# Fitting a minibinder to an ArsR family regulator

The target is an ArsR family transcriptional regulator from Faecalicoccus. The site in question mixes long, positively charged side chains with polar groups, stretches of backbone and a proline ring. How should a small binder divide its surface among charge pairing, hydrogen bonding and nonpolar packing?

Target sequence: MSKVDNSLQEACKKRIEDLRKDFLSLRTVFLALGDETRQLILLTLLEQEPKELRVNELAQHTYLSRPDVSHHLQILKNAGLLELRKEGTKNYYSIKKETMIFYQMKEMFSKIECTIRDKQNQDQ

Starting binder: EEEEEEEEEEEEKFRRRRRIAIALLKFLRDFGIELNEYQRIVLEIFASGDGDDDMAEDLLDVLQQLKKELRPDTFEALMKVVREELEEEEEEEE

Structure prediction before any mutation:
Amino acid sequence: MSKVDNSLQEACKKRIEDLRKDFLSLRTVFLALGDETRQLILLTLLEQEPKELRVNELAQHTYLSRPDVSHHLQILKNAGLLELRKEGTKNYYSIKKETMIFYQMKEMFSKIECTIRDKQNQDQ
Amino acid sequence: EEEEEEEEEEEEKFRRRRRIAIALLKFLRDFGIELNEYQRIVLEIFASGDGDDDMAEDLLDVLQQLKKELRPDTFEALMKVVREELEEEEEEEE
């Protein structure tokens, strides 16, 4: 086998290992986003920027009980997608302002696309 | 200054609700009392520290439901746990 074939195989192995790490690091994010209600909550928060929302306001937008909304908010917050600001006895929720999560997802999808393309070229 | 004093009082309300919810969950678990999903979620939210004033009514609803569902002596034992948490908190403040 030529040195070029070995270099391509090693680059592909490296990219697969990087993808393994990406999936592990983003697992909680994918689980949090894989729910219709949490998608609606995220879109509502994005639409209302820069206004921060409380549980009552989000419950009005989602037709869910306050505890159900708060539970979904905890899942999103724990995934690193939301931030919670406490003011006295009041909780205010918003999209986490400085997160690399969406950039990391973009980079991961780019690696998947490149790997598929590279393997198609090798089969020829 | 008045704003700082009010803020400390409200933060204490958060901590109190959290400690009560933790104690309630422990009591209910220790006594093998099963909670419905609403009751469990409300208590877990307060135990996590994320229960705010919007949800205060839901916490009261859970206690009222448990009052109707439990034997009177069991509910009184539950409320003794709540009162002990309130008394313990007062001693720490002094």

All structures and outcomes here are computed, not measured, with each effect inferred by comparing predicted interfaces. Every change is made in the binder, and each step starts from the best design so far and is judged against it.

## Step 1: E10G and D50F

Binder E10, in helix 1, packs against target G88 and T89 and hydrogen-bonds to the T89 backbone. Loop residue D50 bonds to target Q74 and N91 and forms a salt bridge with K77. What happens without these acids?

Result: The ranking holds about level, and neither change is kept. G10 only grazes the target, while F50 lies against Q74 and K77 and retains the backbone bond to N91. Packing may compensate for the lost polar contacts.

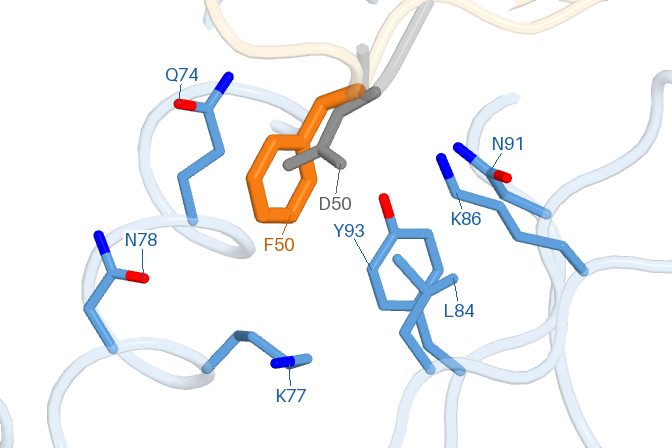
D50F near target Q74, K77 and N91, with the old side chain gray, the new one orange and target residues blue. Each close-up shows one of several predicted models, with close polar atoms joined by dashes; the description keeps to bonds found in a majority of the models.

## Step 2: E57R and D58E

In binder helix 3, E57 and D58 both pair with target R66, and D58 also touches P67. Can one reverse its charge while the other lengthens?

Result: The calculation strongly disfavors the pair and finds no reliable binding arrangement. Repulsion between the new arginine and target R66 is plausible, though the longer acid may contribute.

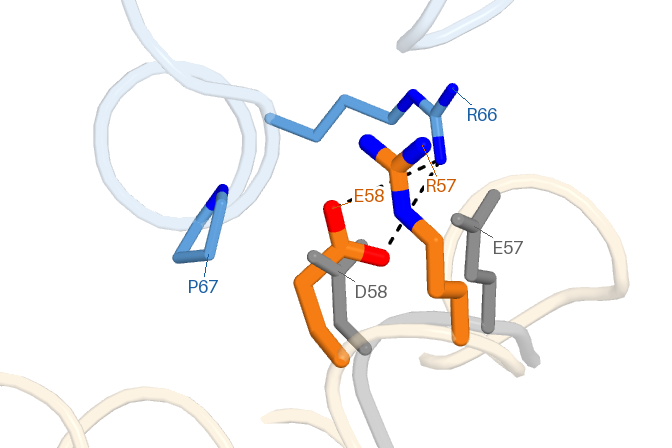
E57R and D58E near target R66 and P67.

## Step 3: I45L and E57Y

Binder I45, in helix 2, rests on target P67 and S70, while E57 pairs with R66. How do a leucine and a tyrosine fare?

Result: The variant ranks far worse, and its placement is uncertain. Altered packing or a bulky ring beside R66 could be responsible.

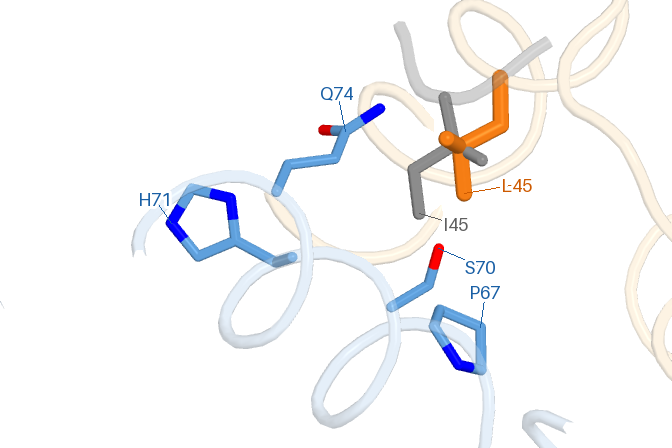
I45L near target P67, S70, H71 and Q74.

## Step 4: D54N and D58F

Binder loop residue D54 forms a salt bridge with target R54 and hydrogen-bonds to N56 and, through its own backbone, R66. D58 pairs with R66. Will neutral side chains serve?

Result: This pair is heavily disfavored, with no dependable pose. Asparagine nearly matches aspartate in shape, so lost charge is a suspect, but so is the bulk of F58.

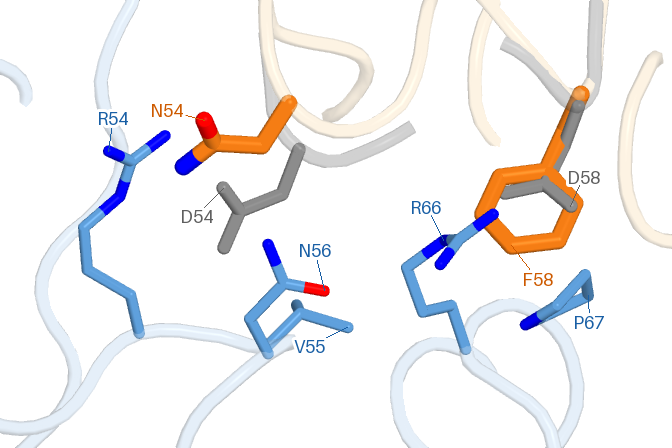
D54N and D58F, overlaid on the earlier pose, near target R54, N56, R66 and P67.

## Step 5: V42I and D54W

Binder V42, in helix 2, touches target P67, and D54 sits against R54 and N56. Is there room for larger nonpolar residues?

Result: The ranking drops sharply, and the binder cannot be placed with confidence. Tryptophan cannot reproduce the acid's salt bridge, which may matter more than the extra carbon at position 42.

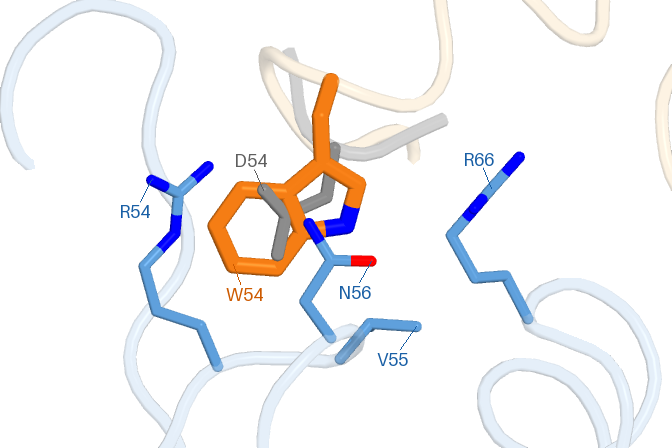
D54W, overlaid on the earlier pose, near target R54, V55, N56 and R66.

## Step 6: D54E and E57T

Binder D54 pairs with target R54, and E57 with R66. What if the first lengthens and the second becomes short and neutral?

Result: The calculation shows no clear preference, so the starting design stays. E54 reproduces the aspartate's contacts, T57 hydrogen-bonds to R66, and binder D53 gains a salt bridge to R54. Position 57 apparently can manage without a charge here.

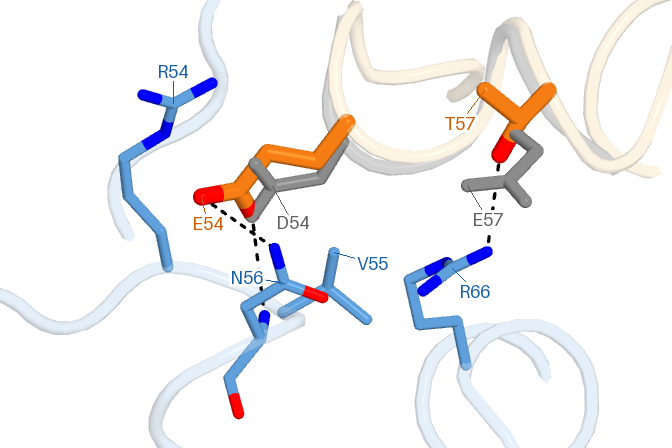
D54E and E57T near target R54, N56 and R66.

## Step 7: I45A and D52W

Binder I45 covers target P67 and S70. Loop residue D52 pairs with target R54, touches K90 and bonds to the N91 backbone. Can bulk move from helix to loop?

Result: It ranks much worse, leaving no trustworthy pose. Alanine probably leaves a gap and tryptophan forfeits a salt bridge; either could explain the fall.

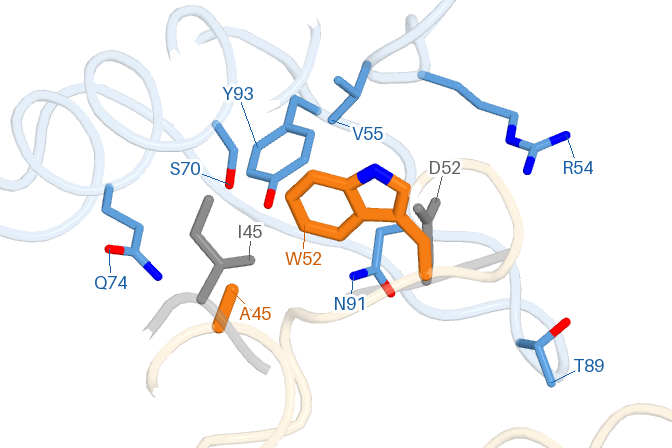
I45A and D52W near target R54, S70, Q74 and N91.

## Step 8: I41L and D54E

Binder I41, in helix 2, touches only target P67, while D54 engages R54, N56 and R66. What follows from reshaping one and extending the other?

Result: The calculation favors the pair, and both changes carry forward. L41 reaches target D68 and H71 as well as P67. E54 keeps its polar contacts and adds packing on target V55, while binder D53 pairs with R54. Since D54E brought no gain in step 6, leucine's wider contact is a likely contributor, though neither change is tested alone.

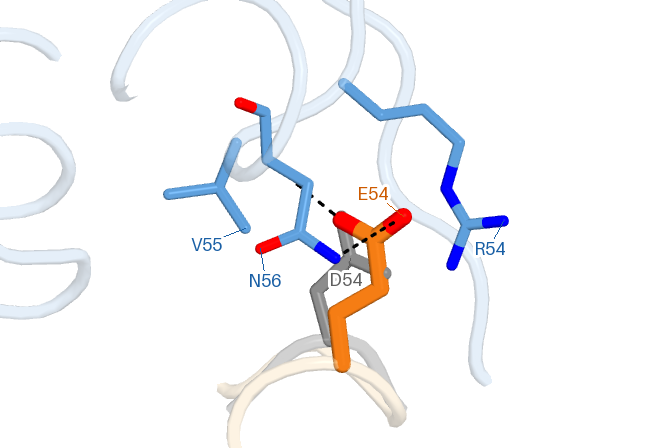
D54E near target R54, V55 and N56.

## Step 9: E10Q and E54K

Binder E10 now hydrogen-bonds to target T89, and E54 pairs with R54. How does the site respond to an amide and a lysine?

Result: The variant ranks far worse and has no reliable pose. Lysine puts a positive charge beside target R54, a likelier cause than the mild change at position 10.

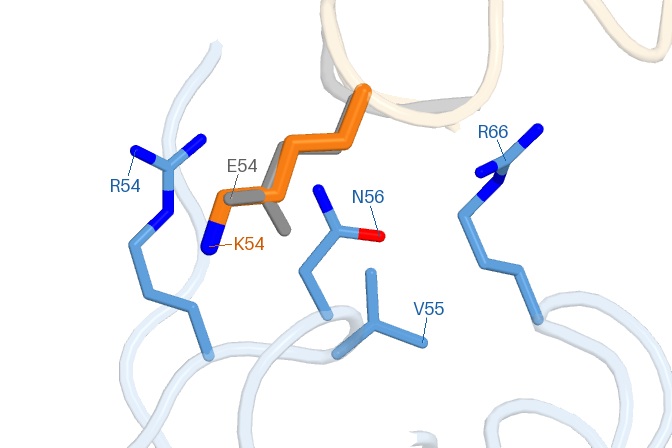
E54K, overlaid on the earlier pose, near target R54, N56 and R66.

## Step 10: F14M and M55L

Binder F14, in helix 1, now just brushes target K86 and T89. M55, in helix 3, lies against R66 and P67. Does exchanging these nonpolar residues matter?

Result: The pair ranks better and becomes the best design so far. M14 packs against T89, and L55 keeps the methionine's partners. Binder E10 settles against G88 and T89, and the backbone of G51 bonds to target N91 as D52 loses its bond there. A closer fit of helix 1 may help, but the credit cannot be divided.

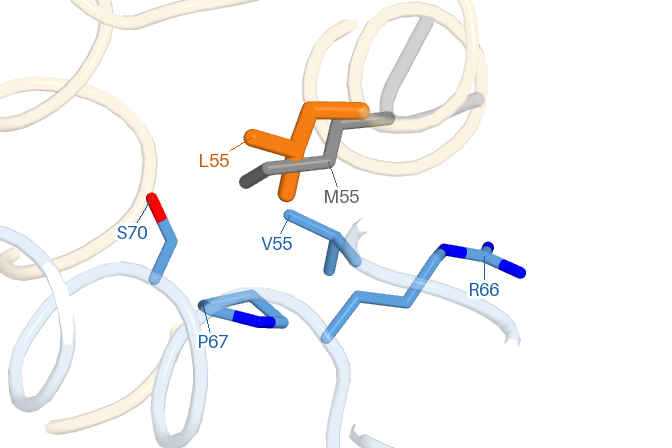
M55L near target V55, R66, P67 and S70.

## Step 11: E10D and N36S

Binder E10 lies against target G88 and T89, whereas loop residue N36 has no lasting target contact. What does shortening both do?

Result: The ranking is essentially unchanged, and the pair is set aside. D10 touches the same residues and S36 stays clear of the target, consistent with loose requirements at both positions.

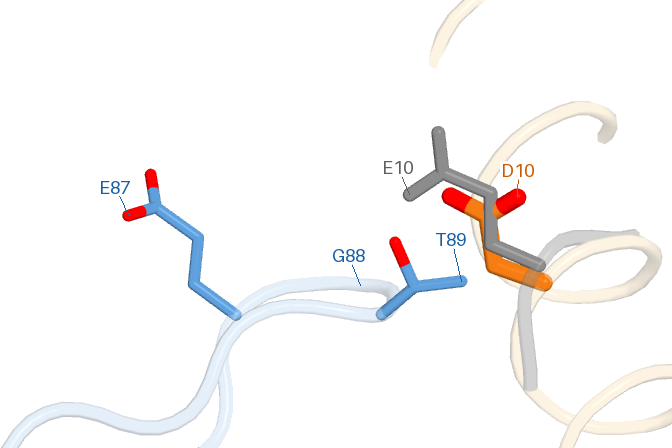
E10D near target E87, G88 and T89.

## Step 12: S48Y and E54Y

Binder S48, in helix 2, hydrogen-bonds to target Q74. E54 pairs with R54 and bonds to V55, N56 and R66. Can tyrosines take over?

Result: They are strongly disfavored. Y48 finds no stable partner, and binder D50 also loses Q74. Y54 still bonds to N56 and R66 but gives up the salt bridge and the bonds to the target's V55 and N56 backbone. These losses probably outweigh new contacts elsewhere.

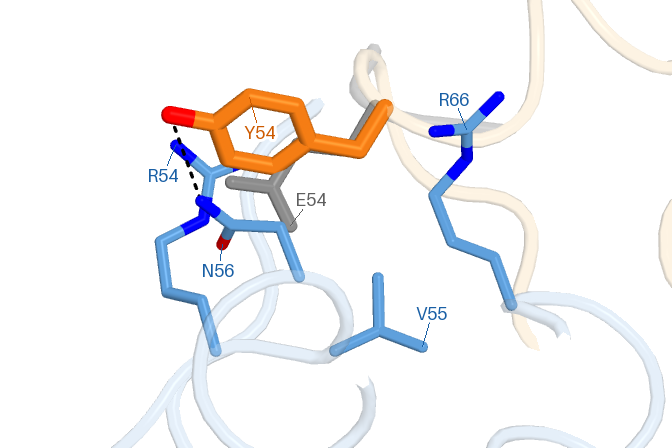
E54Y near target R54, V55, N56 and R66.

## Step 13: D50Y and D58W

Binder D50 contacts target Q74, K77 and N91, while D58 contacts R66 and P67. How do aromatic rings do in their place?

Result: The design ranks much worse, with no convincing placement. Position 50 accepted a ring in step 1, so suspicion leans toward replacing the acid beside R66 with tryptophan.

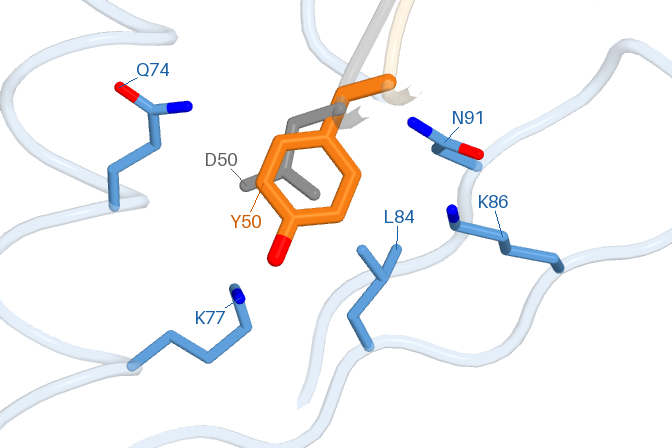
D50Y, overlaid on the earlier pose, near target Q74, K77 and N91.

## Step 14: K13L and S48N

Binder K13, in helix 1, now makes no persistent target contact, and S48 bonds to target Q74. What do leucine and asparagine offer?

Result: The calculation rates the designs about equally, so neither change is adopted. L13 skims target T89, N48 loses Q74, and binder D50 loses its salt bridge to K77. Those polar contacts appear dispensable here.

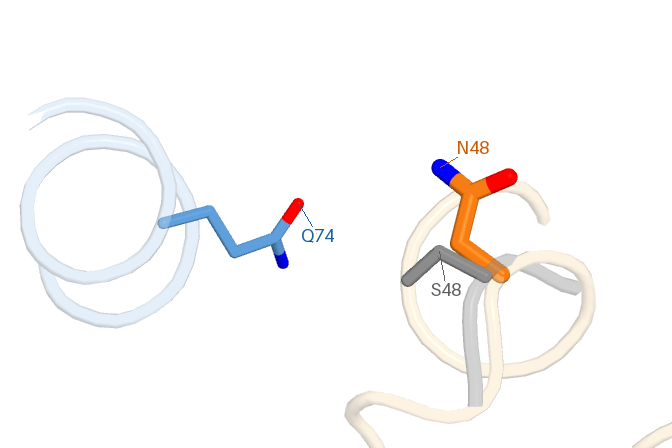
S48N near target Q74.

## Step 15: D50F and E54L

Binder D50 pairs with target K77, and E54 with R54, each amid hydrogen bonds. Can nonpolar packing substitute at both ends of this acidic stretch?

Result: The ranking falls steeply and the binder shifts. F50 packs against target Q74, K77 and L84, but L54 only grazes R66, and binder E57 loses its salt bridge. Because D50F was tolerated earlier, losing the acid at position 54 is the likelier cause.

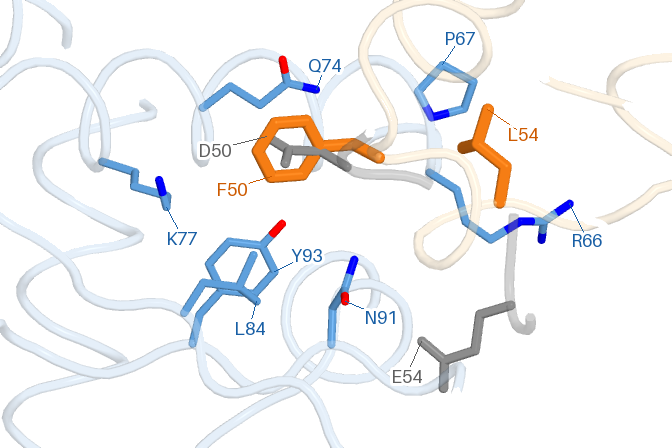
D50F and E54L near target R66, Q74, K77 and L84.

## Step 16: I45L and D50S

Binder I45 rests on target P67 and S70, and D50 contacts Q74, K77 and N91. What do an isomer and a small hydroxyl side chain do?

Result: The calculation disfavors them by a wide margin. L45 keeps both partners, and S50 still bonds to Q74 and N91. The K77 salt bridge goes, but steps 1 and 14 tolerated that, so the contacts do not explain the drop. I45L also appears in step 3, hinting that shape matters there.

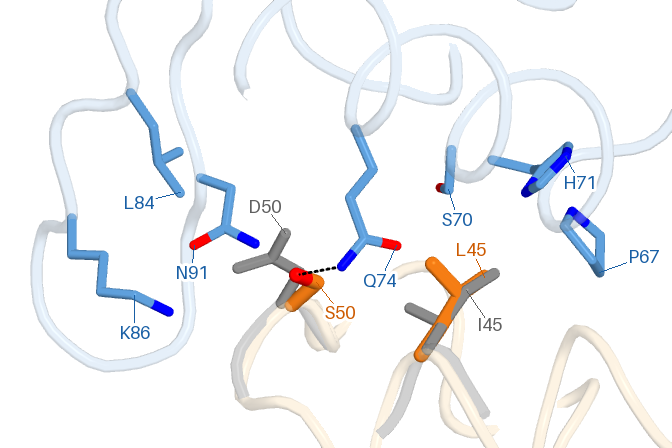
I45L and D50S near target P67, S70, Q74 and N91.

## The resulting design

The overall best comes from step 10 and carries F14M, I41L, D54E and M55L. It ranks far better than the start, and its interface is predicted with confidence.

Final binder: EEEEEEEEEEEEKMRRRRRIAIALLKFLRDFGIELNEYQRLVLEIFASGDGDDELAEDLLDVLQQLKKELRPDTFEALMKVVREELEEEEEEEE

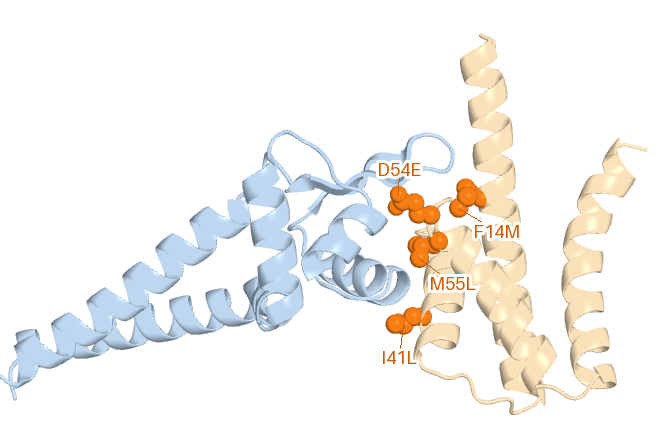
The final complex, with the target pale blue, the binder pale orange and the changed side chains as orange spheres.

## What this target wants

The predictions favor acids facing the target's arginines: binder D52, D53 and E54 at target R54, and E57 and D58 at R66. The clearest pattern is at binder position 54, where aspartate and glutamate both serve and every variant lacking an acid ranks far worse. Position 57 tolerates threonine, while no variant replacing D52 or D58 holds its rank.

Around target P67, the predictions favor nonpolar packing from binder Y38, L41, V42, I45 and L55, with isoleucine retained at position 45. Binder M14 adds contact with target T89. Positions 10, 13, 36 and 48 look more permissive, and position 50 accepts phenylalanine in one setting.

The modelled results argue against positive charges or bulky rings in place of the arginine-facing acids, and against shrinking or reshaping I45. Because all changes come in pairs, these preferences for single positions remain inferences.